Biochemist: Which surface does this nanobody cover on its target, an acetolactate synthase from Alphaproteobacteria? Here are the sequences.

Target: MSAVFCFSVHSEPSPSALPRVLEVFAHRGYVPERCHARLEGRDGQELAIEVQLGGLDPAEAERLAKRLERIVTVDAVLWTEKKRCLVPSSPS

Starting nanobody: QVQLVESGGGSVQAGGSLRLSCAASGNILSFYAMGWFRQGPGKEREGVASIKTLTGYTYYTDSVKGRFTISQDNAKNTIYLQMNSLKPEDTAMYFCAGPTLKGPGHLEPERYDYWGRGTQVTVSS

A model of the two together, with the target as the first chain:
Amino acid sequence: MSAVFCFSVHSEPSPSALPRVLEVFAHRGYVPERCHARLEGRDGQELAIEVQLGGLDPAEAERLAKRLERIVTVDAVLWTEKKRCLVPSSPS
Amino acid sequence: QVQLVESGGGSVQAGGSLRLSCAASGNILSFYAMGWFRQGPGKEREGVASIKTLTGYTYYTDSVKGRFTISQDNAKNTIYLQMNSLKPEDTAMYFCAGPTLKGPGHLEPERYDYWGRGTQVTVSS
């Protein structure tokens, strides 16, 4: 059973910030399971980007986080591991 | 060790303009961020404007947006604060600060390692 990794990226709100963050995952061959971006802080002066995906271990998550931190617009990256929730039976 | 020297302060009537300068003793591209702070009579030091020196991205406190502009000249290792439409409430000692470590909180004084001695700005009615 693989874990889900949640990355929280805090960045200046430039037009290129979200694409550059997503490019890090794409370049490594990952498709995020979920991605959410929002402006935060006083008058929207900060951009928060959350990316969730599985198929990692903590060492790979840390390597991705370090790559994200290299993005010049990015101020901070945090990540956490969570157990994948079992989805209740869906009508699929 | 970093030295920061402010200049350009003075007295001006409300509605006037001033430009502050802050010359750094080192390469400001290595500073991550620099900023302008101010302290009015009986008040705590507050962030006014800051700039991330590699990207040029700027942050402003609400009360100065649209009136003040922070900028940098990398060749001179200098940042500026262009202050337009000055108001009496802008009266304060203005301080230059930098560098910071990488991180959020660009208008928080505790993030900044070194400080200038300040330059006085007085705006009369």

Structural biologist: It covers a largely acidic patch of loops, strands and a helix end. Numbering sequentially along each chain, the nanobody's CDR2 lies over target Glu12, Pro13, Gln45 and Val72, while CDR1, CDR2 and CDR3 all reach target Asp75. The structures and outcomes we discuss are computed predictions, plausible but untested by experiment.

Biochemist: The first round changes binder glycine 103 to tyrosine, in CDR3. What happens?

Structural biologist: The glycine only grazes target Asp75. Predicted affinity falls sharply, and no reliable binding pose emerges. The loop probably needs glycine's small size or backbone freedom here.

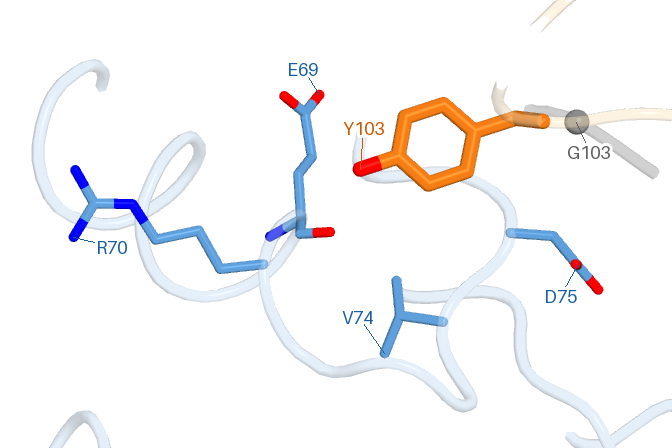
Glycine 103 to tyrosine is overlaid on the earlier pose near target Glu69, Arg70, Val74 and Asp75, with the old residue gray, the new orange and the target blue. Here and below, any dashes link polar atoms that lie close in one sampled model; the text follows the consensus of the predictions, so the two can differ.

Biochemist: What about tyrosine 59 to glutamine in CDR2, with lysine 102 to tyrosine in CDR3?

Structural biologist: Tyr59 rests against target Gln45, and Lys102 hydrogen-bonds to the backbone of target Glu69 and Val74. The pair brings a large fall in predicted affinity and an uncertain pose. Tyrosine may be unable to replace an amine that serves several carbonyls, though either substitution could be responsible.

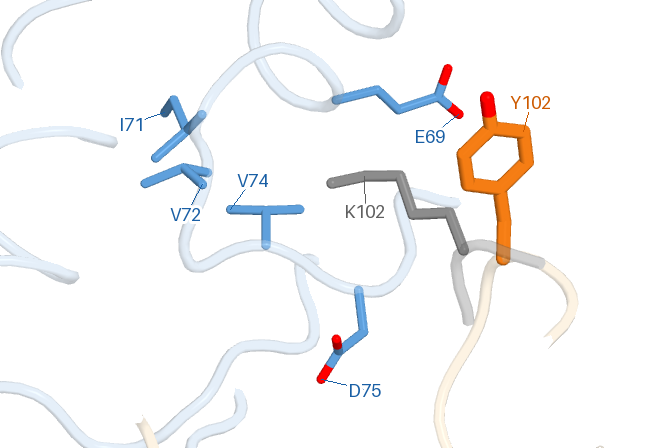
Lysine 102 to tyrosine is overlaid on the earlier pose near target Glu69, Val74 and Asp75.

Biochemist: And tyrosine 57 to proline in CDR2, together with glycine 103 to tyrosine?

Structural biologist: Tyr57 lies against target Glu12 and Pro13, while Gly103 skims target Asp75. Predicted affinity falls steeply, with no dependable pose. Tyr103 does that alone, so we learn little about the proline.

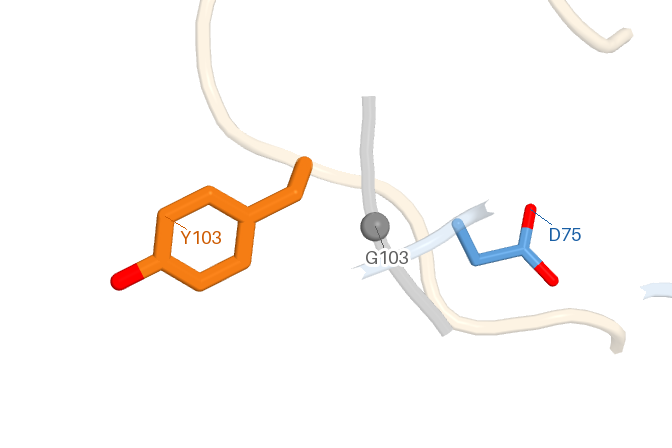
Glycine 103 to tyrosine is overlaid on the earlier pose beside target Asp75.

Biochemist: Next come leucine 29 to serine in CDR1 and leucine 54 to aspartate in CDR2.

Structural biologist: Leu29 has no lasting target contact, and Leu54 sits against target Val72. Predicted affinity falls, and the placement becomes uncertain. A carboxylate seems a poor partner for valine, although the serine may also matter.

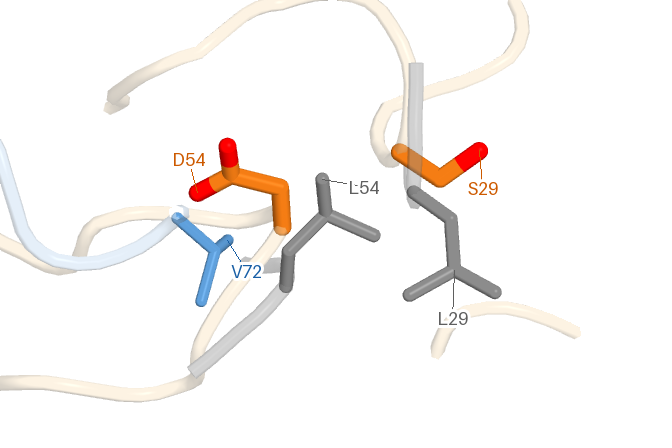
Leucine 54 to aspartate and leucine 29 to serine are shown with target Val72.

Biochemist: How does glycine 103 to histidine fare with histidine 106 to arginine, both in CDR3?

Structural biologist: Gly103 brushes target Asp75, and His106 hydrogen-bonds to it. There is a steep fall in predicted affinity, and no convincing pose. Arginine could in principle pair with aspartate, but losing the glycine may outweigh any benefit.

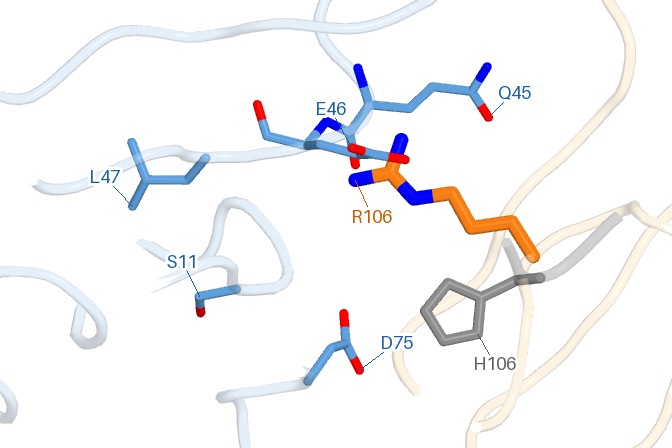
Histidine 106 to arginine is overlaid on the earlier pose near target Gln45, Glu46 and Asp75.

Biochemist: What of leucine 54 to isoleucine with glycine 103 to asparagine?

Structural biologist: The leucine contacts target Val72, and the glycine lies at the edge of target Asp75. Predicted affinity falls heavily, leaving the pose unresolved. Even a modest side chain may be too much at 103, though the branched isoleucine could contribute.

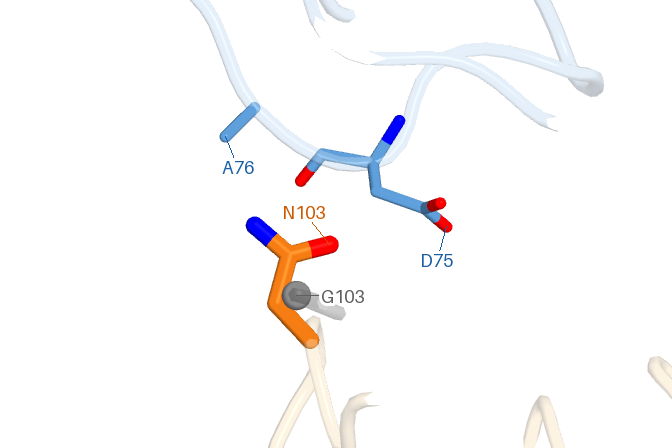
Glycine 103 to asparagine is overlaid on the earlier pose near target Asp75 and Ala76.

Biochemist: Then proline 99 to glycine and glutamate 108 to aspartate, both in CDR3?

Structural biologist: Neither residue keeps steady contact with the target. Predicted affinity rises, and this replaces the starting sequence as the working design. The new residues make no steady contact either, so any explanation is indirect, perhaps a loop that settles more easily.

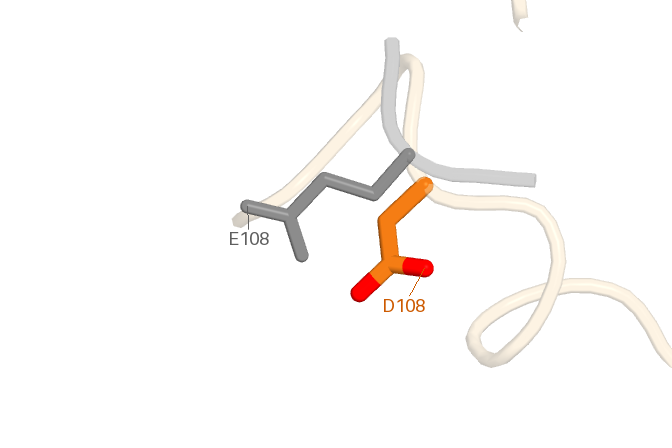
Glutamate 108 to aspartate is shown, with no target residue close enough to draw.

Biochemist: Now serine 30 to aspartate in CDR1, with proline 104 to isoleucine in CDR3.

Structural biologist: Ser30 has no stable target contact, and Pro104 only skims target Asp75 and Ala76. The pair raises predicted affinity and joins the working design. Ile104 packs against target His10, and binder Gly103 gains a backbone-to-backbone hydrogen bond with target Asp75. Asp30 makes no steady contact, so the isoleucine is the likelier contributor, but it is not tested alone.

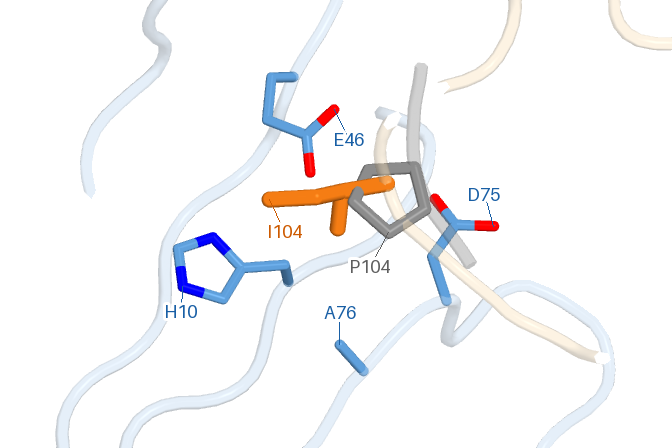
Proline 104 to isoleucine is shown with target His10, Glu46, Asp75 and Ala76.

Biochemist: What does tyrosine 59 to methionine do?

Structural biologist: The tyrosine leans on target Gln45. With methionine, predicted affinity falls. Met59 still meets Gln45, and binder Tyr57 gains a hydrogen bond to that residue's backbone. A flat, rigid ring may simply cover the glutamine better than a flexible chain.

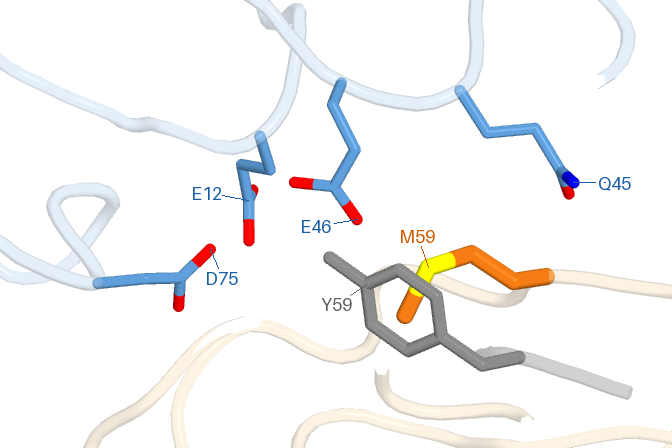
Tyrosine 59 to methionine is shown with target Glu12, Gln45, Glu46 and Asp75.

Biochemist: And threonine 55 to alanine in CDR2, with isoleucine 104 to phenylalanine?

Structural biologist: Thr55 hydrogen-bonds to target Glu12 and nestles against it, Val72 and Thr73, while Ile104 contacts target His10. Predicted affinity falls a long way, with no trustworthy pose. Alanine lacks the hydroxyl, and phenylalanine may be too bulky, but the effects cannot be separated.

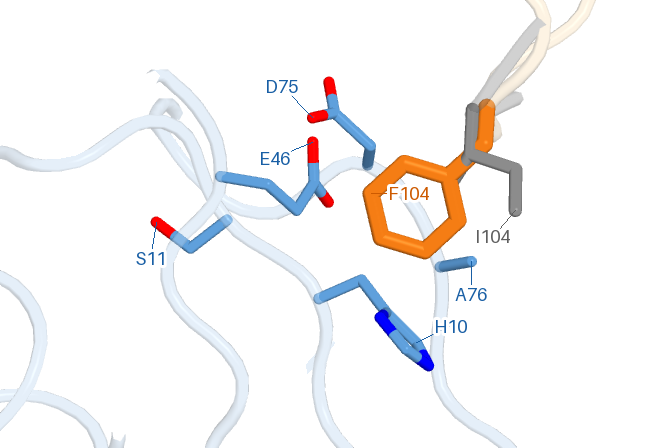
Isoleucine 104 to phenylalanine is overlaid on the earlier pose near target His10, Glu46 and Asp75.

Biochemist: How about tyrosine 57 to histidine?

Structural biologist: Tyr57 covers target Glu12 and Pro13. This round lowers predicted affinity. Histidine keeps both contacts, but its smaller, more polar ring probably offers the proline less surface.

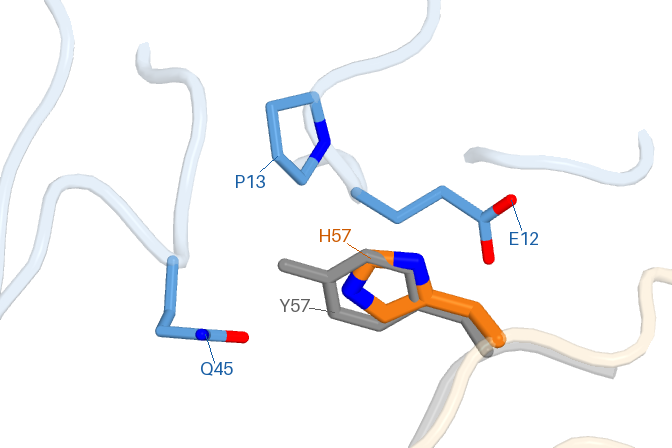
Tyrosine 57 to histidine is shown with target Glu12, Pro13 and Gln45.

Biochemist: What follows from lysine 52 to methionine in CDR2, with isoleucine 104 to alanine?

Structural biologist: Lys52 forms salt bridges with target Glu12 and Asp75 and hydrogen-bonds to the target's Thr73 backbone. Ile104 touches target His10. The fall in predicted affinity is large, and the pose is undetermined. Methionine cannot compensate two acids, and alanine has little reach, so both may cost something.

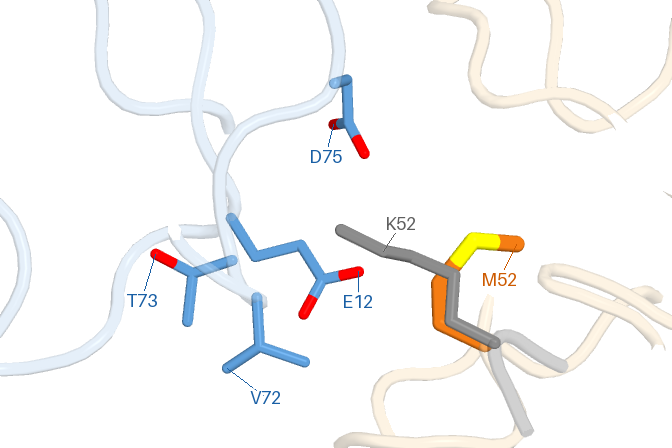
Lysine 52 to methionine is shown with target Glu12, Val72, Thr73 and Asp75.

Biochemist: Take tyrosine 57 to isoleucine with isoleucine 104 to threonine.

Structural biologist: These residues lie against the target's Glu12 and Pro13, and its His10, respectively. Predicted affinity falls sharply, without a credible pose. Both replacements are smaller, so packing may suffer at either site.

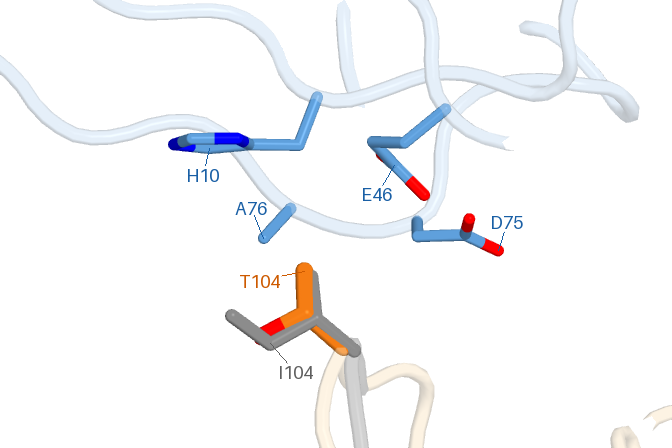
Isoleucine 104 to threonine is shown with target His10, Glu46, Asp75 and Ala76.

Biochemist: And tyrosine 32 to leucine in CDR1, with lysine 52 to asparagine?

Structural biologist: Tyr32 touches and hydrogen-bonds to target Asp75, while Lys52 bridges that acid and target Glu12. Together the substitutions make predicted affinity fall steeply. Leu32 has no steady contact. Asn52 hydrogen-bonds to target Glu12 and the Val72 backbone, but both salt bridges are gone, which is plausibly the greater cost.

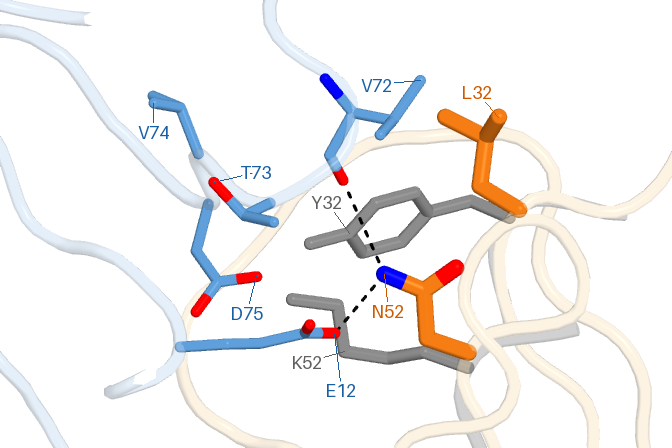
Lysine 52 to asparagine and tyrosine 32 to leucine are shown with target Glu12, Val72, Thr73 and Asp75.

Biochemist: What about tyrosine 59 to asparagine?

Structural biologist: The ring rests on target Gln45. Predicted affinity falls. Asparagine hardly reaches the glutamine, and although binder Tyr57 again gains the backbone hydrogen bond, that apparently cannot make up for the lost ring.

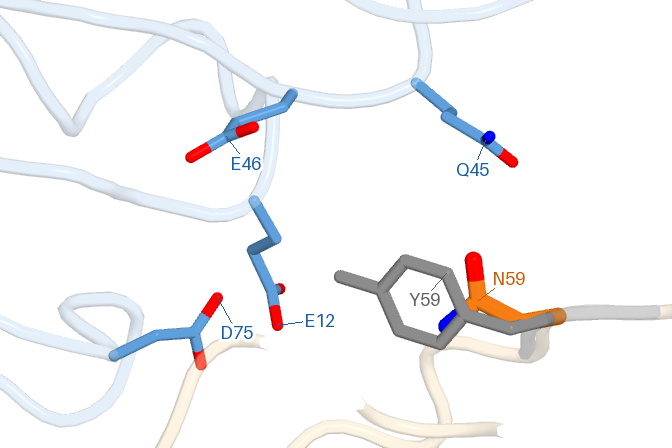
Tyrosine 59 to asparagine is shown with target Glu12, Gln45, Glu46 and Asp75.

Biochemist: And tyrosine 32 to lysine with tyrosine 59 to leucine?

Structural biologist: Tyr32 hydrogen-bonds to target Asp75, and Tyr59 contacts target Gln45. The result is a fall in predicted affinity. Despite its charge, Lys32 finds no steady partner, and binder His106 loses its hydrogen bond to Asp75. Leu59 still touches Gln45, whose backbone again bonds to binder Tyr57. Losing either ring could be the cause.

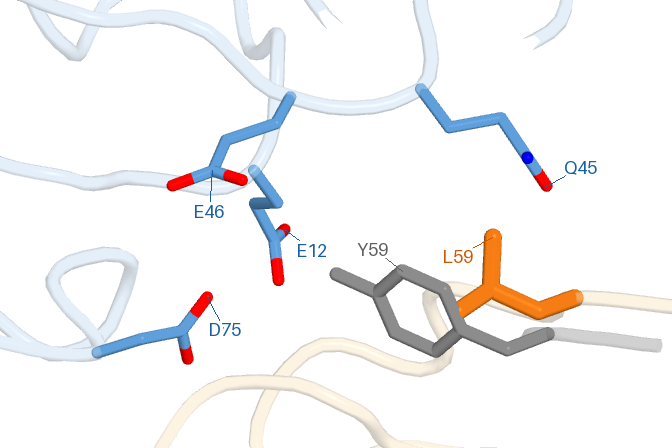
Tyrosine 59 to leucine is shown with target Glu12, Gln45, Glu46 and Asp75.

Biochemist: What happens with tyrosine 32 to phenylalanine?

Structural biologist: The tyrosine lies against target Asp75 and donates a hydrogen bond to it. Predicted affinity rises, so Phe32 enters the working design. It makes no steady target contact, so the contacts do not explain the gain. The hydroxyl appears dispensable, while the ring may support the binder's own loops.

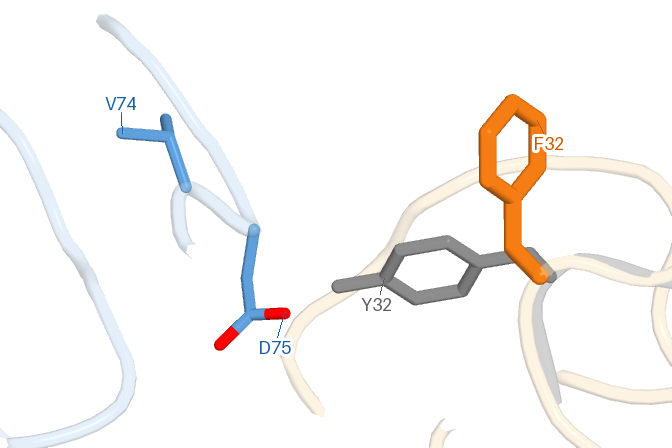
Tyrosine 32 to phenylalanine is shown with target Val74 and Asp75.

Biochemist: How do threonine 55 to histidine and tyrosine 57 to threonine fare?

Structural biologist: Thr55 hydrogen-bonds to target Glu12 and touches Val72. Tyr57 covers target Glu12 and Pro13, and now also hydrogen-bonds to Gln45. Predicted affinity falls far, and no clear pose remains. Histidine may not fit the threonine's niche, and threonine cannot span the tyrosine's contacts.

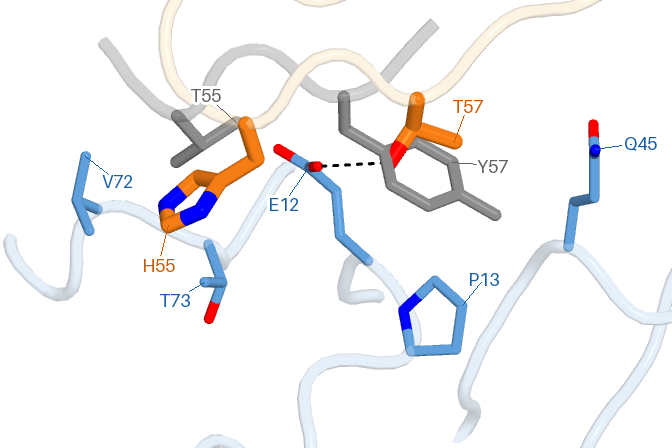
Threonine 55 to histidine and tyrosine 57 to threonine are shown with target Glu12, Pro13, Gln45 and Val72.

Biochemist: And lysine 52 to arginine with tyrosine 57 to phenylalanine?

Structural biologist: Lys52 links target Glu12, Asp75 and the Thr73 backbone, while Tyr57 meets target Glu12, Pro13 and Gln45. A large fall in predicted affinity follows. Arg52 keeps both salt bridges, but its backbone partner shifts to target Val72. Phe57 keeps the packing but loses the Gln45 hydrogen bond, and binder Phe32 now touches target Asp75. Exact geometry seems to matter beyond charge, though neither substitution is isolated.

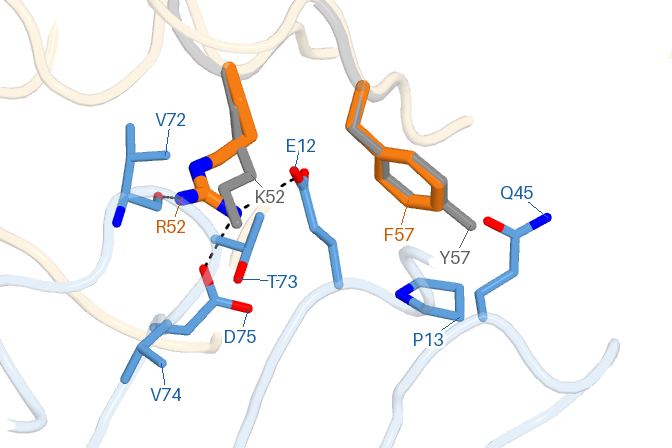
Lysine 52 to arginine and tyrosine 57 to phenylalanine are shown with target Glu12, Pro13, Gln45, Val72, Thr73 and Asp75.

Biochemist: Which design comes out best overall?

Structural biologist: The one carrying Asp30, Phe32, Gly99, Ile104 and Asp108. Its predicted affinity is far above the starting nanobody's, and its interface is modelled with confidence.

Final nanobody: QVQLVESGGGSVQAGGSLRLSCAASGNILDFFAMGWFRQGPGKEREGVASIKTLTGYTYYTDSVKGRFTISQDNAKNTIYLQMNSLKPEDTAMYFCAGGTLKGIGHLDPERYDYWGRGTQVTVSS

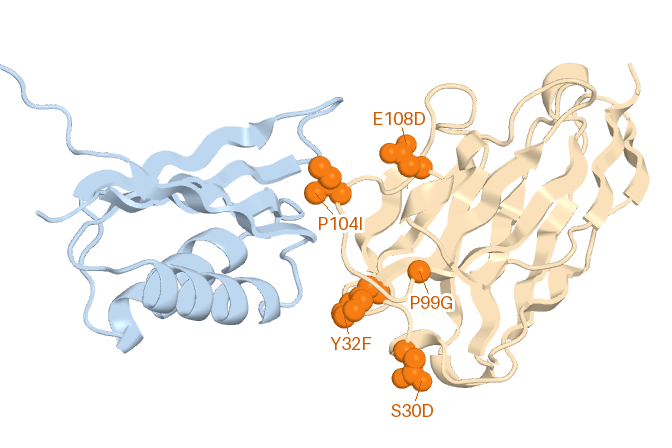
The final complex is shown with the target pale blue, the binder pale orange and the side chains that differ from the start as orange spheres.

Biochemist: So what does this target want from a binder?

Structural biologist: The predictions favor well-placed donors around its acids and backbone carbonyls: binder Lys52 between target Glu12 and Asp75, Thr55 at target Glu12, His106 at target Asp75, and Lys102 at the backbone of target Glu69, Ile71 and Val74. In the framework, binder Asp62 and Lys65 pair with target Arg42 and Asp43.

Around these, they favor binder tyrosines at 57 and 59 over target Pro13 and Gln45, and medium-sized hydrophobic side chains, with Leu54 against target Val72 and Ile104 against target His10. Phenylalanine suits binder position 32, even without a hydrogen bond.

The clearest things to avoid are bulk at binder position 103 and smaller replacements for either CDR2 tyrosine. Replacing Lys52, even with arginine, also looks risky, though that evidence, like much of the rest, comes from paired substitutions.